# Side-chain swaps in a minibinder for a staphylococcal epimerase/dehydratase

The target is an NAD-dependent epimerase/dehydratase family protein from Staphylococcaceae, possibly a single domain of it, and the binder is a 74-residue miniprotein. All structures and effects described here are computed predictions, untested by experiment.

Target sequence: MNTSISHYAIQKFVGEQYLRIYSSLYGLPTVQLRFFNVYGPKQDPKSPYSGVLSIMKDRFDTDEKFIFNGDGLQTRDFVYVKDILKAISIVIESKEAIGKIYNVGSGKANTLLKVFEIFKNIYNKDIEFEFADERLGDVKHSLADISDLKGLGYTSEYDVVKGLSEYLDIENKIVQEVKK

Starting design: MSDDDEDEEEEELQAQAAWILRVLKDELSLIGFNLTEAEIFPEGVLHIPLSNASGKSLMVTFSIDPDSYDFYKN

Predicted starting complex, target first:
């Protein structure tokens, strides 16, 4: 009566009903985490697809042109994988979390152009780039509402600068070890 | 073309879920949880039953918001 129903609110309500069913069927307390754009080291090199950050890394490593699918002003909530682990650790210990769905993200949005600038600073160099058409169905802006997760005491440790710095440092060490 | 697009999105989500699961297997064992029976479902949904030596058990399910990603073809 006093609140508007939104697509998100309906999806969350329905999803939480399914968690109750799962809990009954498995005999286990159940919690769901909805991940936003997770990044980190050791992604499968044989995958036919890579996230934008992995492709940017490849282009900076090889000095090849990077191509934005769109105008680069699209925004994403990039969340570093170690903050995913932090969120899991919190919900595992929380009785309040049982039967609920939590968005997991940094809660901050960055344009892909801003992310590209961060790569330039980390690599201490520039590379060529161009803009191509958007992929069909791409969303312009994506940002996680992490207020429920914050209510459990969650705070992210990695902003995109710190997260990319660690991600790229680990990847470079992996490449050196494989070449041995 | 539309069949290839649907297969590409599913492959993208499967790859992301598989990577997340691989990372979680290593890290959750460090805090005492086993996840040997995890399964990946369509759209990259993960179901991970967790248990530890003290007898605590729970199910953690994961979903991936496809609108939050920009996937590129390798």
């Amino acid at each position: 009566m006093n609140t508007s129903i939104s697509h998100y609110a309906i999806q969350k309500f329905v999803g939480e009903q399914y968690l109750r069913i799962y809990s009954s069927l498995y005999g286990l307390p159940t919690v769901q985490l909805r991940f936003f754009n997770v990044y980190g080291p050791k992604q499968d090199p044989k995958s036919p697809y890579s996230g934008v950050l992995s492709i940017m890394k490849d282009r900076f490593d090889t000095d090849e042109k990077f191509i934005f699918n769109g105008d680069g002003l699209q925004t994403r909530d990039f969340v570093y994988v170690k903050d995913i682990l932090k969120a899991i650790s919190i919900v595992i210990e929380s009785k309040e979390a049982i039967g609920k769905i939590y968005n997991v993200g940094s809660g901050k949005a960055n344009t892909l152009l801003k992310v590209f600038e961060i790569f330039k600073n980390i690599y201490n160099k520039d590379i060529e780039f161009e803009f191509a058409d958007e992929r069909l169905g791409d969303v312009k802006h994506s940002l996680a509402d992490i207020s429920d997760l914050k209510g459990l005491g969650y705070t992210s440790e990695y902003d995109v600068v710190k997260g990319l710095s660690e991600y790229l440092d680990i990847e470079n060490k992996i490449v050196q070890e494989v070449k041995k | 073309m539309s069949d290839d697009d649907e297969d590409e999105e599913e492959e993208e989500l499967q790859a992301q879920a598989a990577w997340i699961l691989r990372v979680l297997k290593d890290e959750l064992s460090l805090i005492g949880f086993n996840l040997t029976e995890a399964e990946i479902f369509p759209e990259g949904v993960l179901h991970i039953p967790l248990s530890n030596a003290s007898g605590k058990s729970l199910m953690v399910t994961f979903s991936i918001d496809p609108d939050s990603y920009d996937f590129y073809k390798n």

The starting design holds the target with a helix, a strand and a tail. On the first helix, Glu8, Glu11 and Glu12 gather around target Tyr49, while Trp19 rests against target Val38, Tyr39 and Val81. The third strand pairs with the target's backbone from Pro29 to Phe35, placing binder Leu58, Val60 and Phe62 against hydrophobic side chains. The tail, Asp65 to Asn74, runs past target Phe36 and Arg76 and ends beside the Tyr49 loop. Each design below is built on and compared with the reference, the best design so far.

Design 1. D70L is predicted to be neutral. In the binder's tail, Asp70 forms a salt bridge with target Arg76 but also lies near the negative charge of target Asp138. Leucine gives up that bridge and a backbone hydrogen bond to target Val52, and instead nestles among these residues and target Leu112. Added packing and relief from repulsion may offset the lost bonds. The starting design remains the reference.

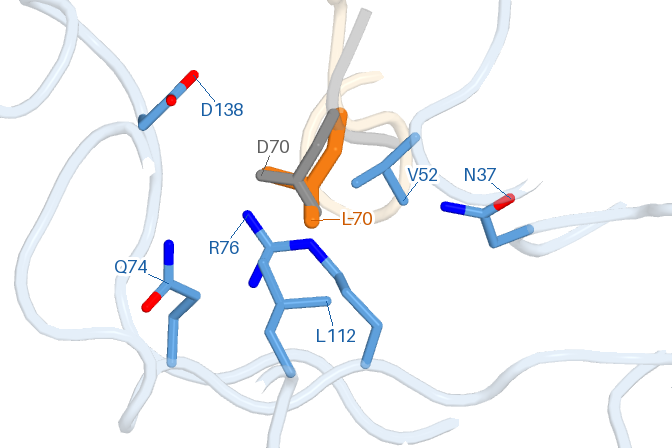
D70L, with the old side chain in gray, the new one in orange, and target residues including Val52, Arg76, Leu112 and Asp138 in blue. In every panel, a dashed line is a polar contact in that particular model; a bond that most other predictions lack is treated as absent in the text.

Design 2. With H47Y/M59V/V60N, predicted affinity falls. On the binder's second strand, Tyr47 loses the contact histidine made with target Tyr22. On the third, Val59 keeps the backbone pairing but no longer reaches target Tyr26 and Leu28. Binder Val60 sat against target Val31 and Leu33, whereas asparagine only grazes Val31, Val91 and Ile92. A polar amide probably suits this greasy patch poorly, though no single swap can be blamed. None is kept.

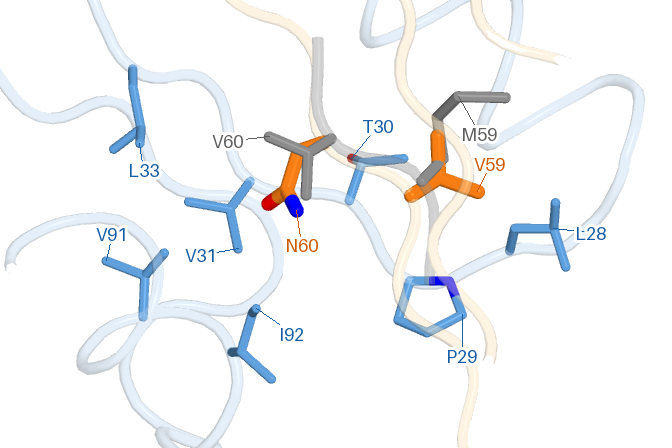
M59V/V60N with target Leu28, Thr30, Val31, Leu33 and Ile92.

Design 3. F62M is predicted to improve binding. On the third strand, methionine touches the same target residues as phenylalanine did: Leu33, Phe35 and Ile88. Its flexible chain may fit among them more comfortably than a rigid ring. Binder Val23 and Leu28 also gain contacts with target Leu85 and Ile92, respectively, although the salt bridge from binder Glu12 to target Arg135 is lost. This becomes the reference.

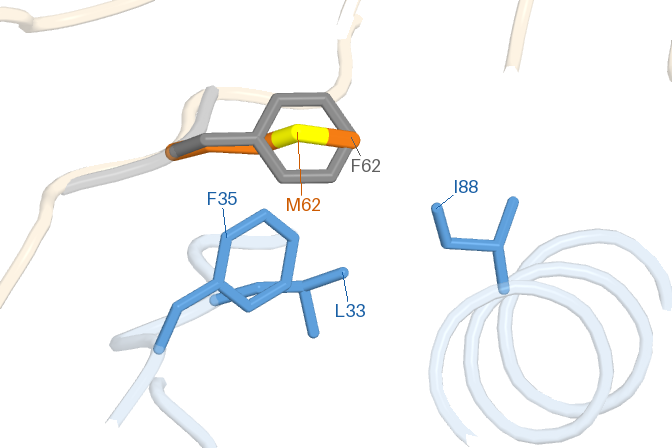
F62M with target Leu33, Phe35 and Ile88.

Design 4. S68A leaves predicted affinity about the same. Alanine at this tail position loses serine's hydrogen bond to the backbone of target Asn37. It still leans on target Phe36 and bonds to Asn37 through its own backbone, which suggests the hydroxyl is dispensable. The reference keeps serine.

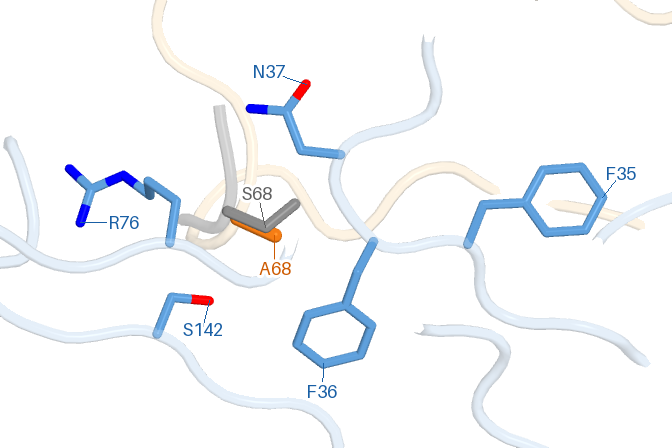
S68A with target Phe35, Phe36, Asn37 and Arg76.

Design 5. E43Q has little effect on predicted binding. Glu43, in a binder loop, touches target Gln11, while glutamine finds no lasting partner. Neither the charge nor that contact appears to matter much, and the swap is dropped.

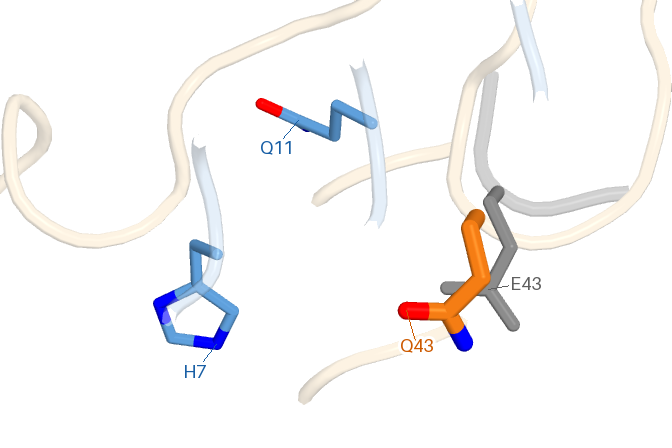
E43Q with target His7 and Gln11.

Design 6. After L58I, predicted affinity is essentially unchanged. Both isomers pack from the third strand against target Pro29 and Ile92, and isoleucine also reaches target Ile98. Meanwhile binder Leu24 meets target Leu85, and binder Leu28 leaves target Ile92. This looks like an even trade of hydrophobic contacts, and Leu58 stays.

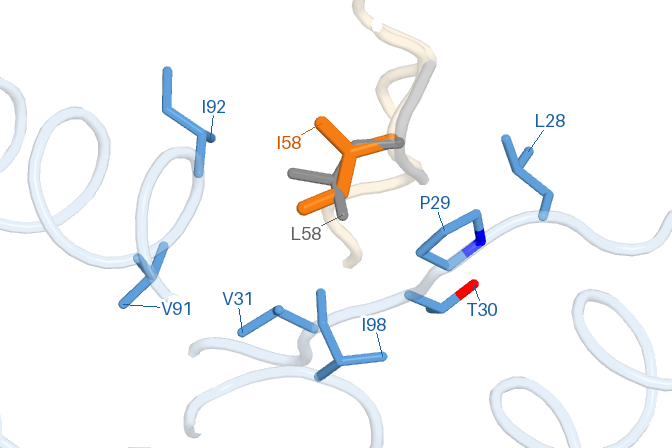
L58I with target Pro29, Val31, Ile92 and Ile98.

Design 7. E8A/E12Y/M59R is expected to be a stronger binder. On the helix, Ala8 still touches target Tyr49 but lacks glutamate's hydrogen bond to it. Binder Tyr12 spreads across target Tyr49, Ser50 and Gly51, where glutamate met only Tyr49. On the strand, Arg59 keeps methionine's contacts and adds a hydrogen bond to target Tyr22. An aromatic ring covering more of the loop is a plausible source of the gain, but this design cannot separate the swaps. All three enter the reference, alongside F62M.

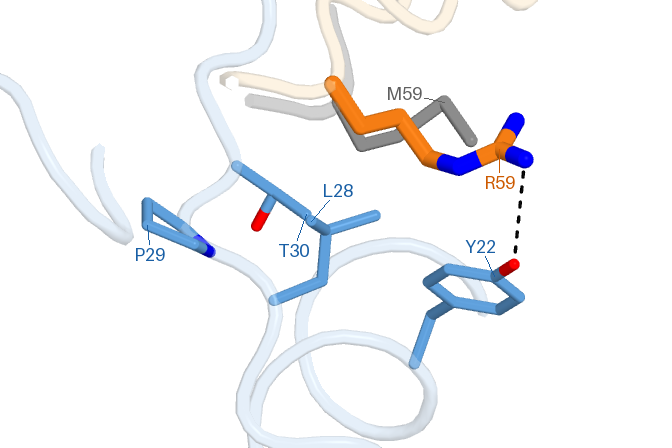
M59R with target Tyr22, Leu28, Pro29 and Thr30.

Design 8. With I64P, predicted affinity rises. At the end of the third strand, Ile64 only brushes target Phe35 and Phe36. Proline settles against Phe35, and its backbone accepts a hydrogen bond from target Lys12. Binder Gln16 now reaches Phe35 as well. Proline's ring restricts the backbone, which may hold the chain in a suitable shape where strand becomes tail. The swap is carried forward.

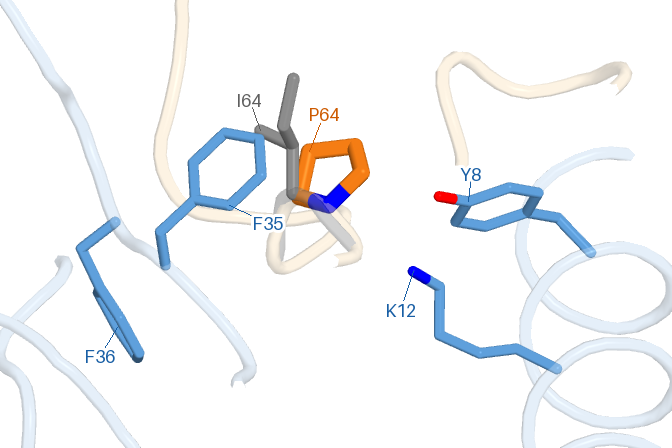
I64P with target Tyr8, Lys12, Phe35 and Phe36.

Design 9. The reversion A8E is predicted to be neutral. Glutamate restores the helix's hydrogen bond to target Tyr49, a residue that alanine simply touches. Such a bond may be worth little when water can satisfy the same groups. E8A therefore seems unlikely to explain the gain in design 7. The reference retains alanine.

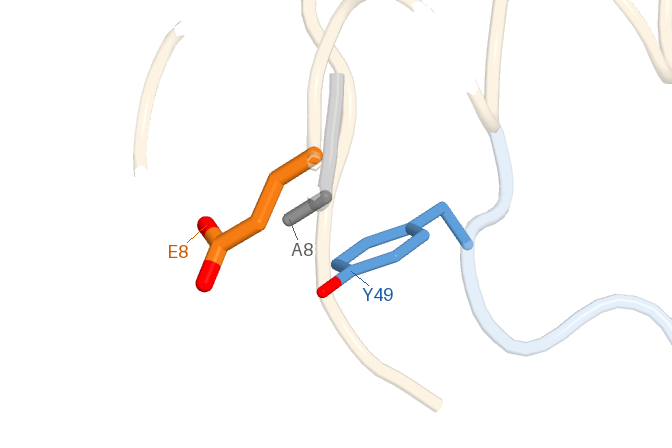
A8E with target Tyr49.

Design 10. Predicted affinity holds steady with R59K. In the current reference, binder Arg59 touches target Thr30 and pairs with the backbone of target Pro29 and Val31, but no longer bonds to Tyr22. Lysine preserves the charge and these contacts, and adds one with target Leu28. Arginine's guanidinium group seems unnecessary, though the reference is unchanged.

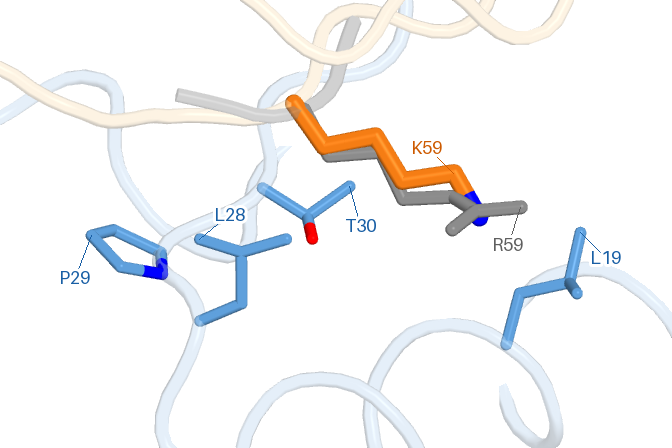
R59K with target Leu19, Leu28, Pro29 and Thr30.

Design 11. L58A is expected to bind about as well as the reference. Alanine keeps leucine's contact with target Ile92 but falls short of target Pro29 and Val31, and binder Arg59 loses its backbone bond to Pro29. Binder His47 picks up target Tyr22, yet the contacts do not clearly explain why the losses cost so little. Leucine is retained.

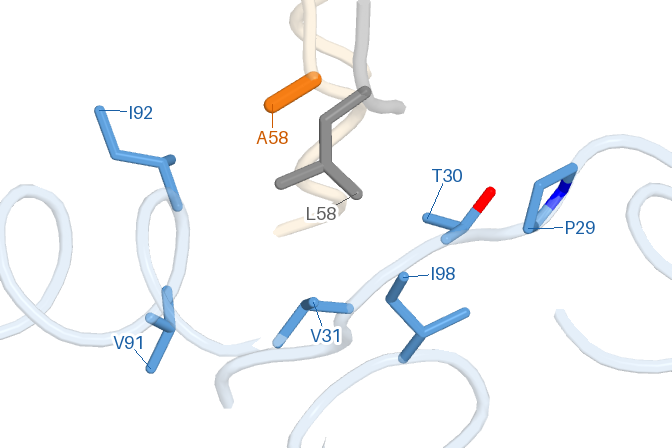
L58A with target Pro29, Val31 and Ile92.

Design 12. D67E makes no appreciable difference to predicted affinity. Either acid at this tail position lies against target Val139 and bonds to target Ser142 through its backbone. The extra methylene apparently finds nothing new to touch, and aspartate stays.

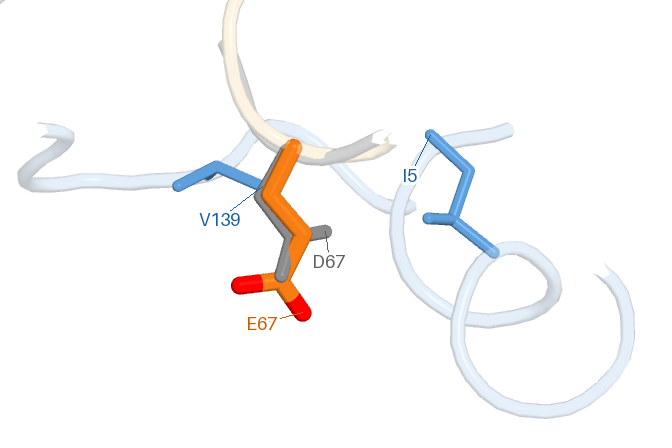
D67E with target Ile5 and Val139.

Design 13. L50S/P64G/F71W is predicted to impair binding. On the second strand, Ser50 loses leucine's contact with target Ile92. Binder Gly64 gives up proline's interactions with target Lys12 and Phe35 and merely skims Asn37. In the tail, Trp71 still meets target Tyr49 but loses the backbone bond to target Arg135. The binder also shifts on the target, with its Ala8 and Glu11 losing contacts along the Tyr49 loop. Reduced packing and a floppier backbone could both contribute, but the effects cannot be untangled. The swaps are discarded.

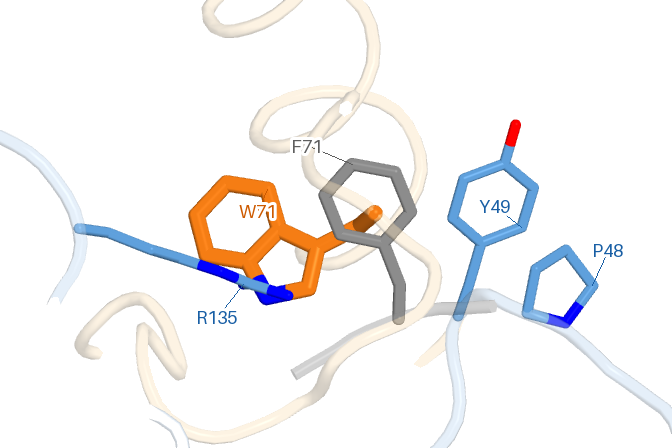
F71W with target Pro48, Tyr49 and Arg135, the old binder overlaid on the new pose.

Design 14. The reversion R59M leaves predicted affinity about level. Methionine maintains the strand pairing and the contact with target Thr30, and also touches target Leu28. A positive charge is apparently not needed here. With design 9, this points to E12Y as the likely contributor in design 7, although that swap is never tested alone. Arg59 remains in the reference.

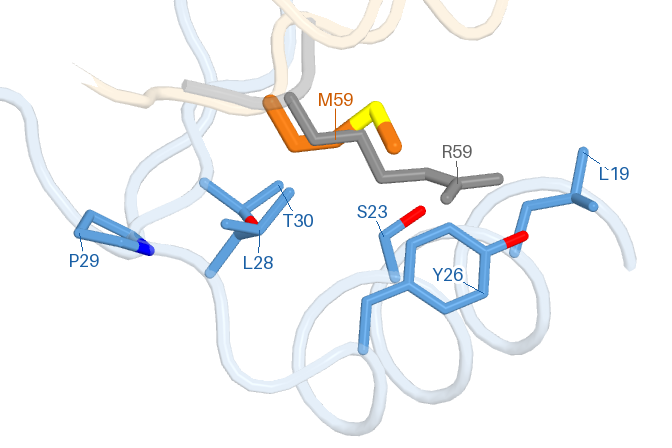
R59M with target Tyr26, Leu28, Pro29 and Thr30.

Design 15. N74H is predicted to be neither beneficial nor deleterious. At the binder's C-terminus, histidine loses asparagine's hydrogen bonds to target Ser47 and Ser50, keeps its hold on target Pro48, and reaches target Ile55. The new packing may compensate for the lost polar contacts. The swap is not adopted.

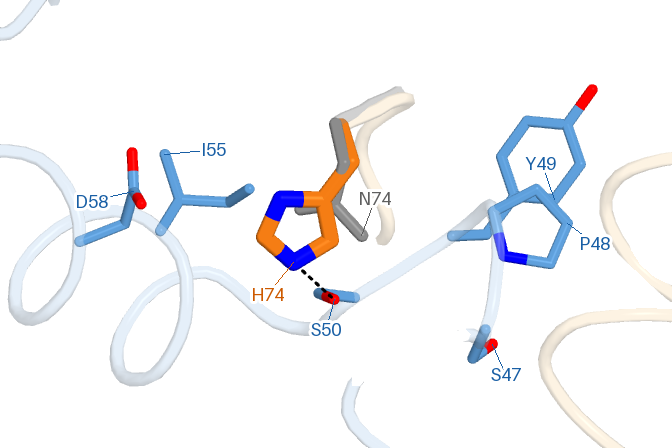
N74H with target Ser47, Pro48, Ser50 and Ile55.

The best design overall is design 8, which carries E8A/E12Y/M59R/F62M/I64P. Its predicted affinity is far higher than that of the starting design.

Final design: MSDDDEDAEEEYLQAQAAWILRVLKDELSLIGFNLTEAEIFPEGVLHIPLSNASGKSLRVTMSPDPDSYDFYKN

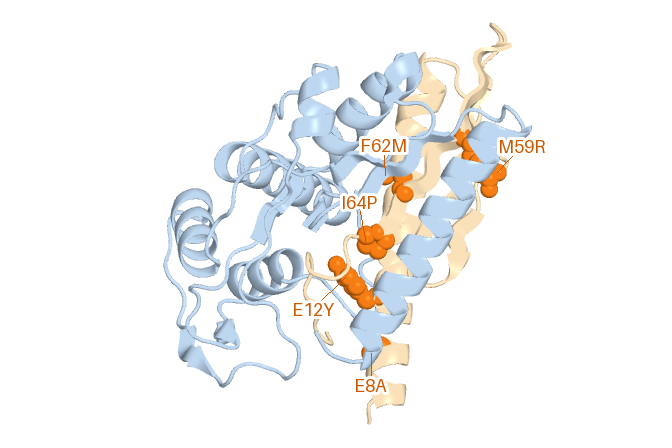
The final complex, with the target in pale blue, the binder in pale orange, and side chains that differ from the start as orange spheres.

For this target, the predictions favor a binder strand that pairs with the target's backbone from Pro29 to Phe35. Along that strand, they prefer methionine to phenylalanine at position 62, facing target Leu33, Phe35 and Ile88, and proline to isoleucine at 64. Binder position 59 seems to work largely through its backbone and accepts methionine, arginine or lysine, while 58 accepts leucine, isoleucine or alanine.

On the helix, the predictions appear to favor tyrosine at position 12, covering target Tyr49 to Gly51. Binder Trp19 and Tyr72 make broad contacts, but neither is varied, so their importance is inferred from structure alone. Binder positions 8, 43, 67, 68, 70 and 74 each tolerate the alternative tried, even when a hydrogen bond or salt bridge is lost. The changes to be wary of are polar residues at binder positions 50 and 60, which face the hydrophobic patch around target Leu33 and Ile92, and glycine at 64. That caution is tentative, because each appears only alongside other swaps in a design predicted to bind more weakly.